# Side-chain choices in a minibinder for a nucleoside triphosphate pyrophosphatase

The target is a nucleoside triphosphate pyrophosphatase, an enzyme that cleaves pyrophosphate from nucleotides. The site is a patch of helices and loops, which a 71-residue minibinder meets mainly with its first two helices.

Target sequence: MIPVVLASQSPSRRQILRAGGIDPVIIVSEVDERAIEDEFSGSVGDLTTALSEAKARAVIDRIIGSAPPALEDADTVVVIAGDSLLEFDGRAIGKPGTADRTREVWSAIAGQWTTLHSGHTVAVLIRTPQANGTAGRAGADDRRDSTDRADRTDPKAFELSALRSQRSATSVLIGSPGPEELEAYIATEEPFHVAGALTIDGFGGAFVDRLDGDHLTVLGLSLPVVRELVTDMGLFWPDLWTLQR

Starting binder: GLFLDWLIVQFVEMYADIRKHQGLTGEPSEEEFFKAFEEYLRDYMDDASEEELREIFQKNLPRLRELWAQQ

In silico complex, binder last:
């Protein structure tokens, strides 16, 4: 079994992995996402890729610097990061933050096709296996043939073996809730804190009329994309299945 | 509101997993709990100051402790 690190505290991304049979180790590290967004000049989809890569690399550096106990017995680790943005009219639609901003977003997107972009970064970390089969201490010590020289490696340090990123996009037809429905949704405060002022896996799910593309992109992590990246790096996808139900 | 309570429930469940994976046992100190809470909430309230997030934390600390005890 290959342990999977999720470089995100997103409940949605954690649940996507778990529903897919993967119990991730959650490791986060600070990334100045606003600085990346402010300096970025590419497409919305490419921005999600850049953000996901920054998250992955920050966590990779943390693991290389000090692997947590959950990774103690592993020689190979997969790191997964994601980031998602809703695009409308050529622009990323951020988190509204307030009721008034939420109303503004909804006035624009209700009844419209929008695009949910998700960026995915997958990395493989490896290290030299621990020398677990070393003969008992008596054999090594008593013989003066202790081969403590260069034959033994320190299995504590991971190194980055491969890193790839890929984006995906799903078109989303936003519904047209009536004014009272929209105000009730606003009263939950859910739309304040999610990009595009709704989320398919919450109260706002009833207001998503159609999808053209995969739904996991909309939820924030497309497992078909992650599987393709993992496979392209030479790993067997079922080796990441750590949940038995 | 309803969404903040949902966030708090999700946070406690996730933070318990994080501590388990890091080999930490027992209840986090108040400062440990706040630092984790701040980092988590930043993803939802990226404009909030540390002072604002600490105020939210203190207001909800009894609920956080209650949920932690259920883990």
């Amino acid at each position: 079994m290959i342990p999977v690190v999720l470089a995100s505290q997103s409940p949605s991304r954690r649940q996507i992995l778990r529903a897919g049979g993967i119990d991730p180790v959650i490791i986060v590290s600070e990334v100045d996402e606003r600085a990346i967004e402010d300096e970025f000049s590419g497409s919305v989809g490419d921005l999600t890729t850049a953000l996901s890569e920054a998250k992955a690399r920050a966590v990779i550096d943390r693991i290389i610097g000090s692997a947590p106990p959950a990774l103690e017995d592993a020689d190979t680790v997969v790191v997964i990061a994601g980031d998602s943005l809703l695009e409308f009219d050529g622009r990323a639609i951020g988190k509204p933050g307030t009721a008034d901003r939420t109303r503004e977003v909804w006035s624009a997107i209700a009844g419209q096709w929008t695009t949910l972009h998700s960026g995915h970064t997958v990395a493989v970390l490896i290290r030299t296996p621990q020398a677990n089969g070393t003969a008992g201490r008596a054999g090594a010590d008593d013989r003066r043939d202790s081969t403590d020289r260069a034959d033994r490696t320190d299995p504590k340090a991971f190194e980055l073996s491969a890193l790839r990123s890929q984006r995906s996009a799903t078109s989303v037809l936003i519904g047209s809730p009536g004014p009272e429905e929209l105000e009730a949704y606003i009263a939950t405060e859910e739309p304040f804190h999610v990009a595009g002022a709704l989320t398919i896996d919450g109260f706002g799910g009833a207001f998503v009329d159609r999808l053209d593309g995969d739904h996991l992109t909309v939820l924030g992590l497309s497992l078909p994309v992650v599987r393709e990246l993992v496979t392209d790096m030479g790993l067997f996808w079922p080796d990441l299945w750590t949940l038995q139900r | 509101g309803l969404f903040l309570d949902w966030l708090i429930v999700q946070f406690v469940e996730m933070y318990a997993d994080i501590r388990k994976h890091q080999g930490l046992t027992g209840e986090p100190s108040e400062e440990e709990f706040f630092k984790a809470f701040e980092e988590y909430l930043r993803d939802y309230m990226d404009d909030a100051s540390e002072e604002e997030l600490r105020e939210i934390f203190q207001k909800n600390l009894p609920r956080l402790r209650e949920l932690w005890a259920q883990q």

All structures and outcomes here are computed, with each substitution's effect inferred from how a prediction model rates the interface rather than from measurement. Every mutant is made from, and compared with, the reference: the best design so far, initially the starting binder.

## The end of helix 1

The first substitution, Q22V, replaces a binder glutamine that only grazes the target's R62 and P69. It is predicted to weaken binding, and the mutant cannot be placed on the target with confidence. Such faint contacts do not explain the loss, though valine's low preference for helices may contribute.

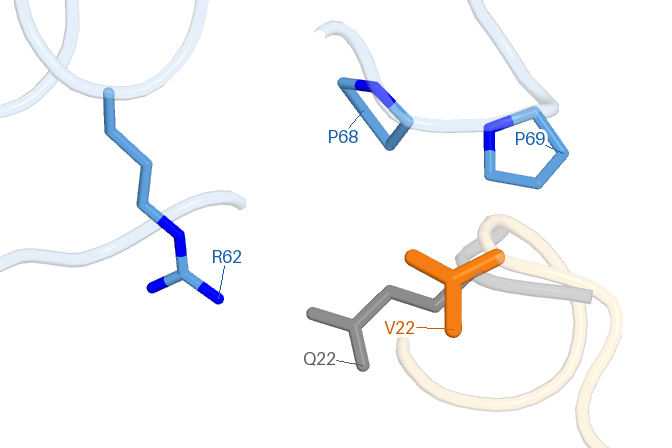
Q22V overlaid on the reference pose, with the old side chain in gray, the new one in orange and target residues R62, P68 and P69 in blue. Throughout, dashed lines are the polar contacts of just the one model drawn; the text goes by what most predictions agree on, which may be fewer bonds.

Next door, H21E changes a histidine that rests against target V25 and A70 and shares a backbone hydrogen bond with A70. The prediction is a destabilized complex, again with no reliable binding geometry. A negative charge is probably a poor match for these nonpolar neighbors.

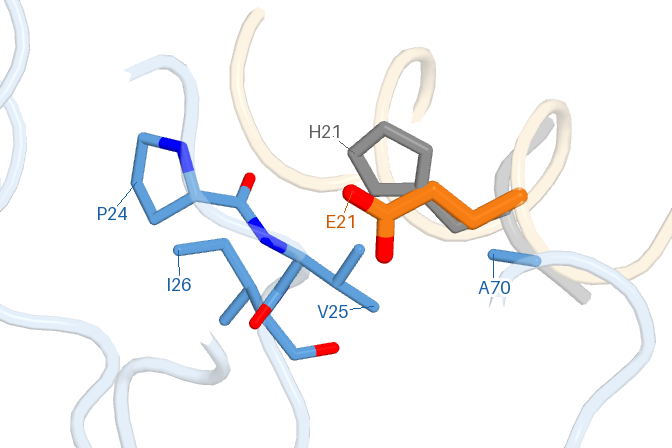
H21E overlaid on the reference pose, beside target P24, V25, I26 and A70.

## Helix 2 and the loop beyond it

Binder Y44 lies against target H193 and also hydrogen-bonds to it through the backbone. Y44R, which trades the ring for a flexible, positive side chain, is predicted to weaken binding. The mutant's placement is uncertain, but lost ring packing or repulsion from nearby target K95 could be responsible. The starting binder remains the reference.

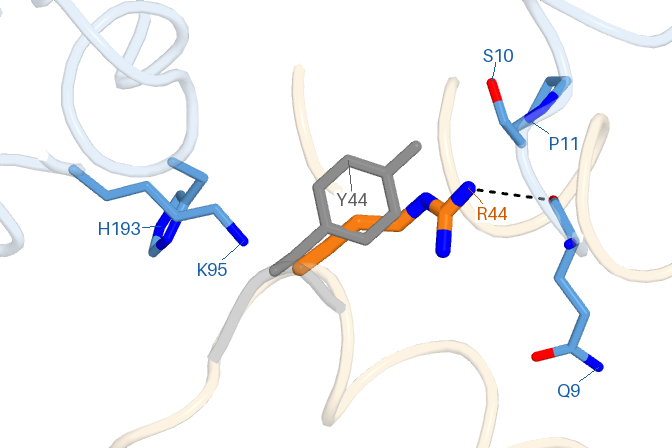
Y44R with target Q9, S10, P11, K95 and H193.

One turn earlier, Y40F removes the hydroxyl from a tyrosine that contacts target Q9 and P11. This is predicted to stabilize the complex, and the mutant becomes the reference. F40 touches the same residues, so the contacts alone do not explain the gain. Aromatic rings pack well on proline, and phenylalanine may do so without the cost of partly burying a hydroxyl.

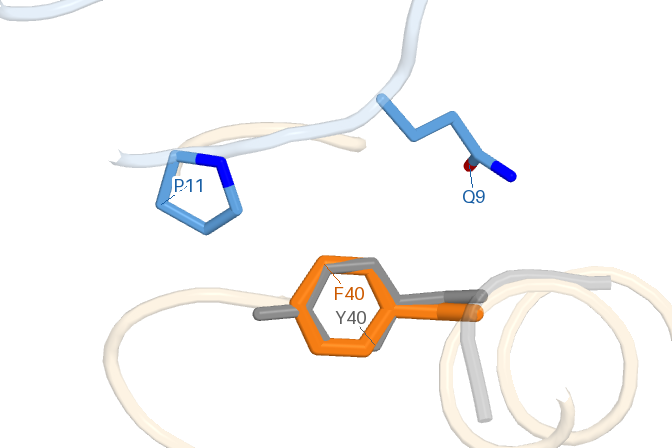
Y40F beside target Q9 and P11.

Y44F makes the same change to the tyrosine facing target H193. Predicted binding is about the same, so the reference keeps Y44. F44 preserves the packing and backbone hydrogen bond with H193 and also reaches target P11, while contacts elsewhere shift in both directions. The hydroxyl appears dispensable.

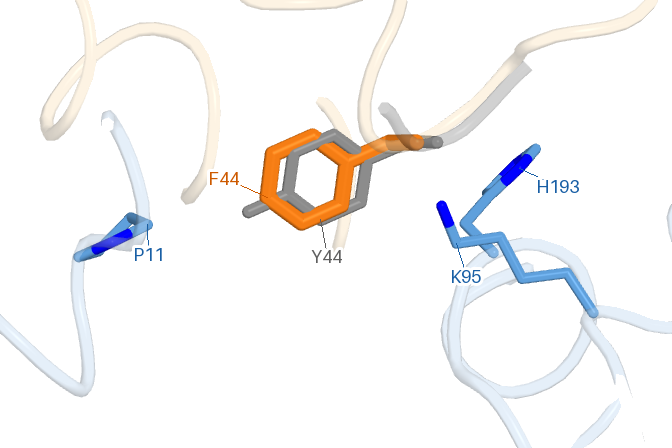
Y44F with target P11, K95 and H193.

Y44L puts an aliphatic side chain in place of that same ring against target H193. The substitution is predicted to destabilize the complex and is dropped. L44 retains the H193 contacts, but binder M14 and H21 lose interactions with target I26, and binder D43 sits near the like-charged target E33. Taken together, arginine, phenylalanine and leucine suggest that position 44 prefers an aromatic ring.

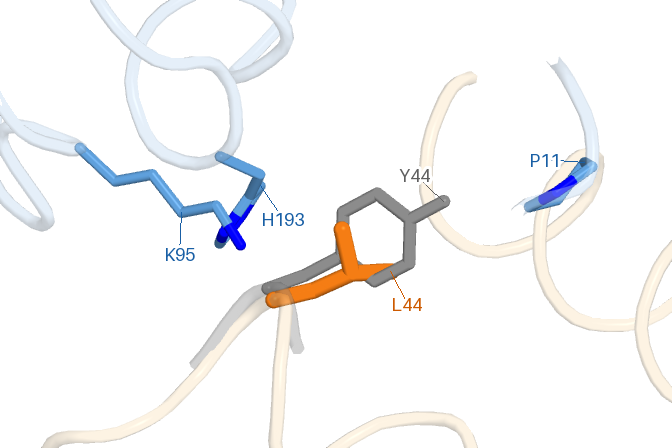
Y44L with target P11, K95 and H193.

E39R reverses the charge of a binder residue that only brushes target Q9 and V28. Binding is predicted to strengthen, and R39 joins F40 in the reference. The arginine forms a salt bridge with target E30 and a backbone hydrogen bond with Q9. The likely benefit is that a long, positive side chain now faces an acidic part of the target.

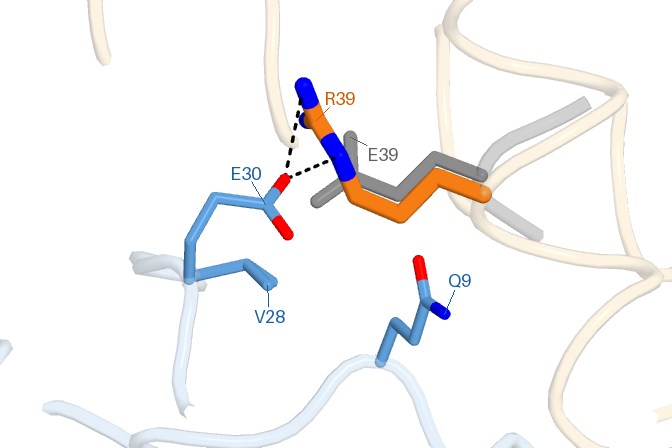
E39R among target Q9, V28 and E30.

In the loop after helix 2, binder D46 makes a salt bridge with target R34. D46E lengthens the side chain by one carbon and leaves predicted stability essentially unchanged, so D46 stays. E46 pairs with both R34 and K95 of the target and packs against K95. The added salt bridge may be offset by the cost of ordering a more flexible side chain.

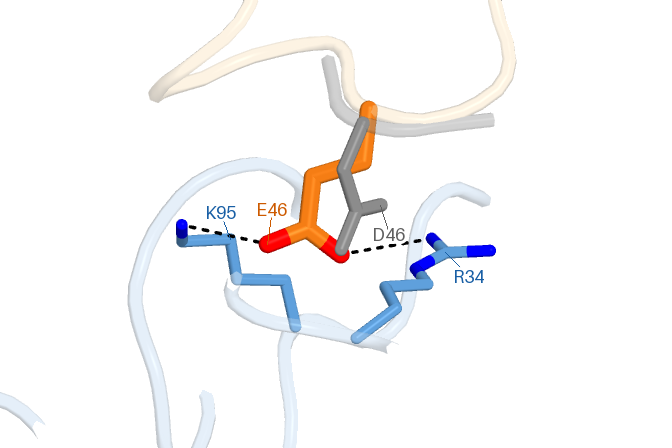
D46E with target R34 and K95.

## Around target P69 and A70

G23S adds a side chain to a glycine just past helix 1, which makes only glancing contact with target P69. The mutant is predicted to bind more weakly and is set aside. S23 does settle against P69, but binder H21 loses its packing on target I26. Glycine may allow a backbone turn that keeps the histidine seated.

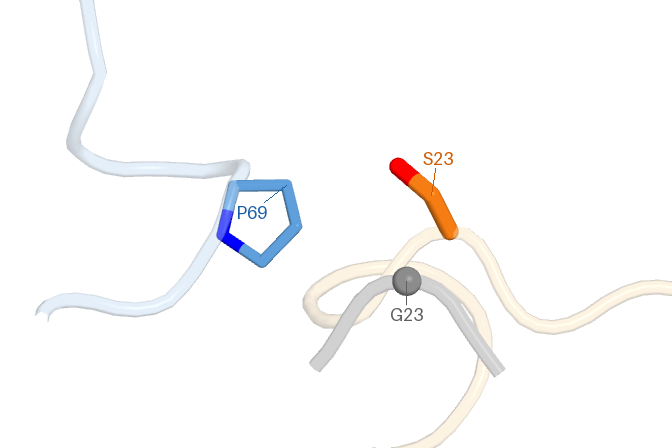
G23S next to target P69.

In the current reference, binder H21 contacts target V25, I26 and A70, and hydrogen-bonds to the backbones of I26 and A70. H21N, a change to a smaller polar residue, is predicted to destabilize the complex. N21 keeps the V25 and A70 interactions but loses both the packing and the hydrogen bond at I26, probably because it is too short. The histidine stays.

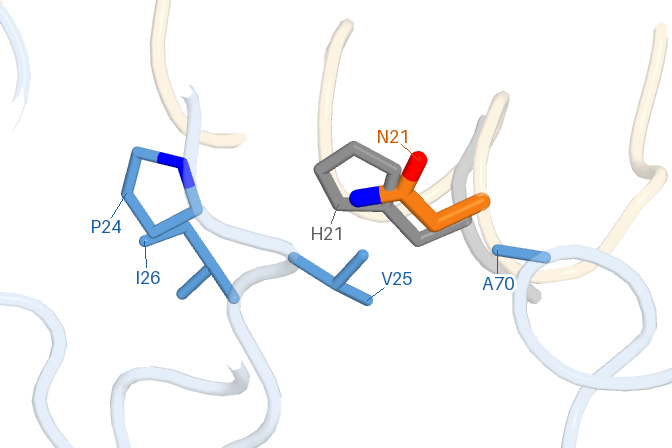
H21N with target P24, V25, I26 and A70.

## The surface from target Q9 to I26

Midway along helix 1, binder M14 touches target Q9, R14 and I26. M14F swaps its flexible chain for a rigid ring and is predicted to weaken binding greatly. Yet F14 keeps those partners and adds target S10 and P11, while binder F3 and W6 gain contacts too. The contacts do not account for the loss, but the ring may be too bulky to fit without strain.

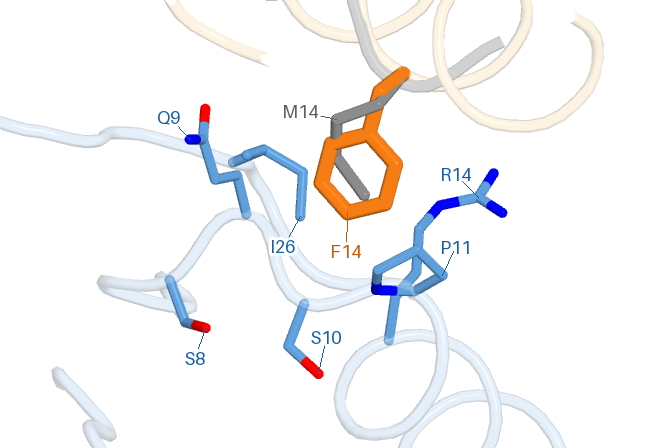
M14F among target S8, Q9, S10, P11, R14 and I26.

F40D replaces the binder ring lying on target Q9 and P11 with a short acid. The complex is predicted to be much less stable. D40 loses P11 and hardly reaches Q9, which suggests that nonpolar coverage of the proline matters and that a charge is costly here. The reference is unchanged.

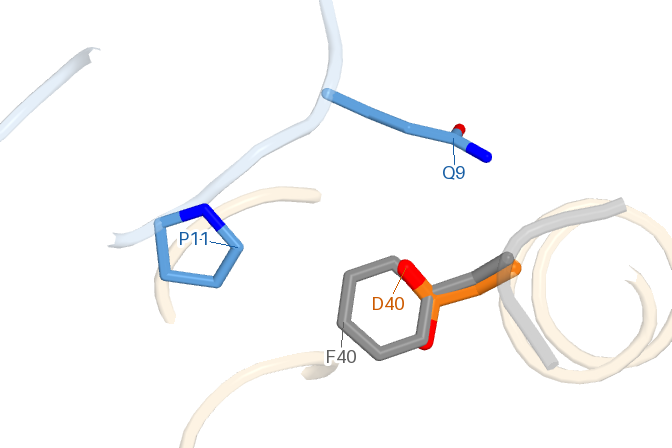
F40D beside target Q9 and P11.

I18V trims one carbon from the binder isoleucine that meets target I26. Weaker binding is predicted, so I18 is retained. V18 still touches I26, but binder H21 no longer packs there, and binder M14 loses contact with target R14. The larger side chain may help position its neighbors along the helix.

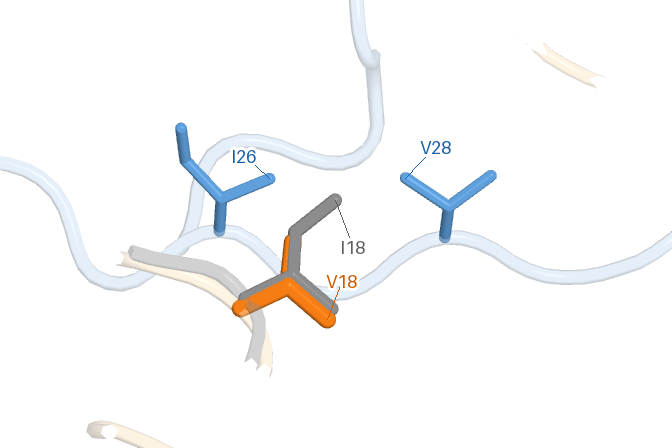
I18V with target I26 and V28.

H21F offers a nonpolar ring in place of the histidine that sits on target V25, I26 and A70. It is predicted to destabilize the complex and is not kept. F21 preserves that packing and the backbone bond to A70, and even adds target P24, but the hydrogen bond to the I26 backbone is gone. Unlike glutamate, asparagine or phenylalanine, histidine seems to supply both ring packing and a well-placed polar group.

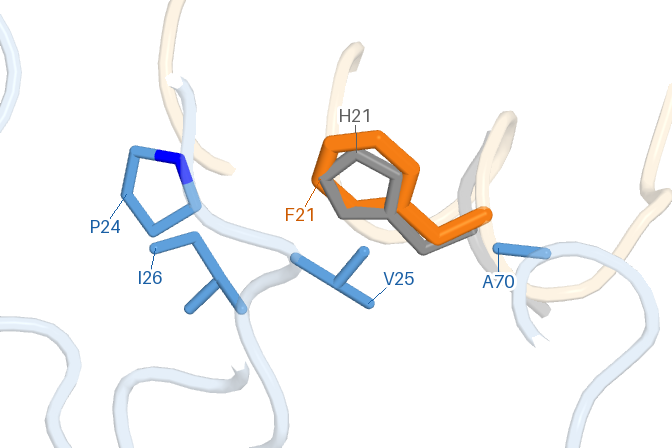
H21F with target P24, V25, I26 and A70.

M14I places a branched side chain where methionine contacts target Q9, R14 and I26. This substitution is predicted to strengthen binding and is carried into the reference. I14 rests on Q9, P11 and R14, while binder F3 gains a backbone hydrogen bond with target T188 and packing on E189. M14F also gains the P11 and F3 contacts, so the more likely advantage is isoleucine's compact shape.

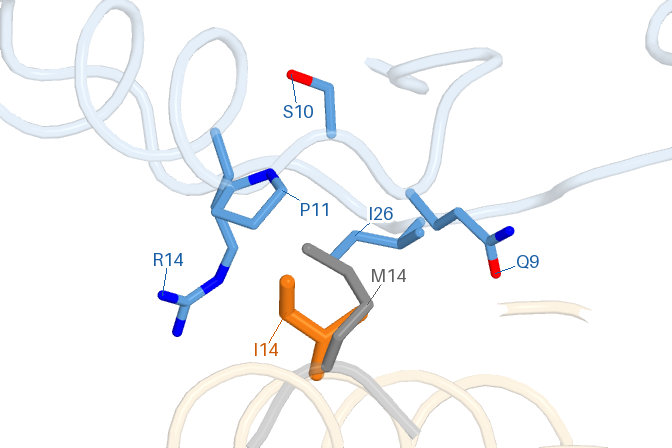
M14I among target Q9, S10, P11, R14 and I26.

## The start of helix 1

Binder F3 now lies against target E189, E190 and H193, with its backbone bonded to T188. F3H makes the ring smaller and more polar. The predicted effect on binding is neutral, and F3 stays. H3 keeps only the E190 and H193 contacts, which suggests that the others contribute little or that histidine's polarity compensates near these acidic residues.

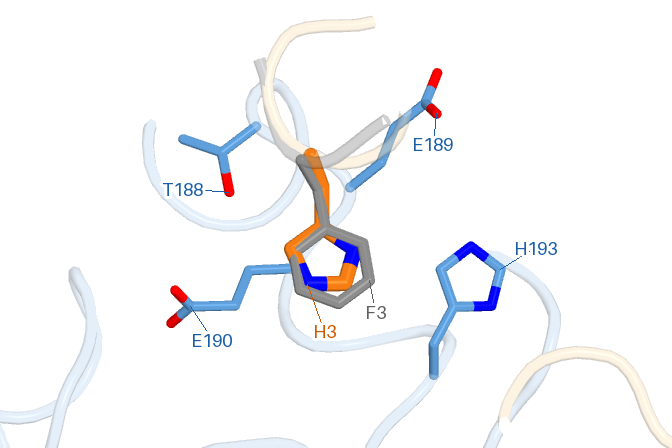
F3H with target T188, E189, E190 and H193.

## The whole interface

The best design combines M14I, E39R and Y40F, and is predicted to form a far more stable complex than the starting binder.

Final binder: GLFLDWLIVQFVEIYADIRKHQGLTGEPSEEEFFKAFERFLRDYMDDASEEELREIFQKNLPRLRELWAQQ

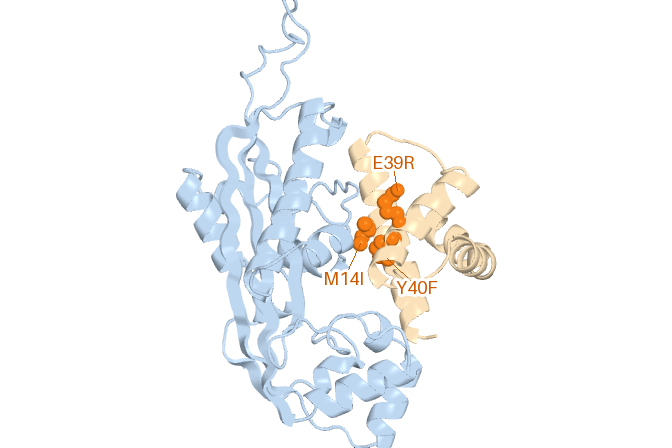
The final complex, with the target in pale blue, the binder in pale orange and the side chains changed by M14I, E39R and Y40F as orange spheres.

The predictions favor well-fitted nonpolar side chains over target Q9 and P11: isoleucine at binder position 14 and phenylalanine at 40. A bulky ring at 14 or an aspartate at 40 brings the largest predicted losses. Against target I26, they favor isoleucine at binder position 18 and histidine at 21, which both packs and hydrogen-bonds to the target backbone. Beside target H193, binder position 44 does best with an aromatic ring, either tyrosine or phenylalanine, and less well with leucine or arginine.

Among charged positions, arginine is favored over glutamate at binder position 39, near target E30, although that salt bridge does not persist in the final model. Binder D17 and D46 pair with target R14 and R34, respectively. Position 17 is untested, while 46 accepts either acid, much as position 3 accepts phenylalanine or histidine.

The predictions also favor keeping binder Q22 and G23 over valine and serine, even though both hardly meet the target. Extra contacts alone are a poor guide at this site, where a side chain seems to need the right size and chemistry while leaving its neighbors' interactions intact.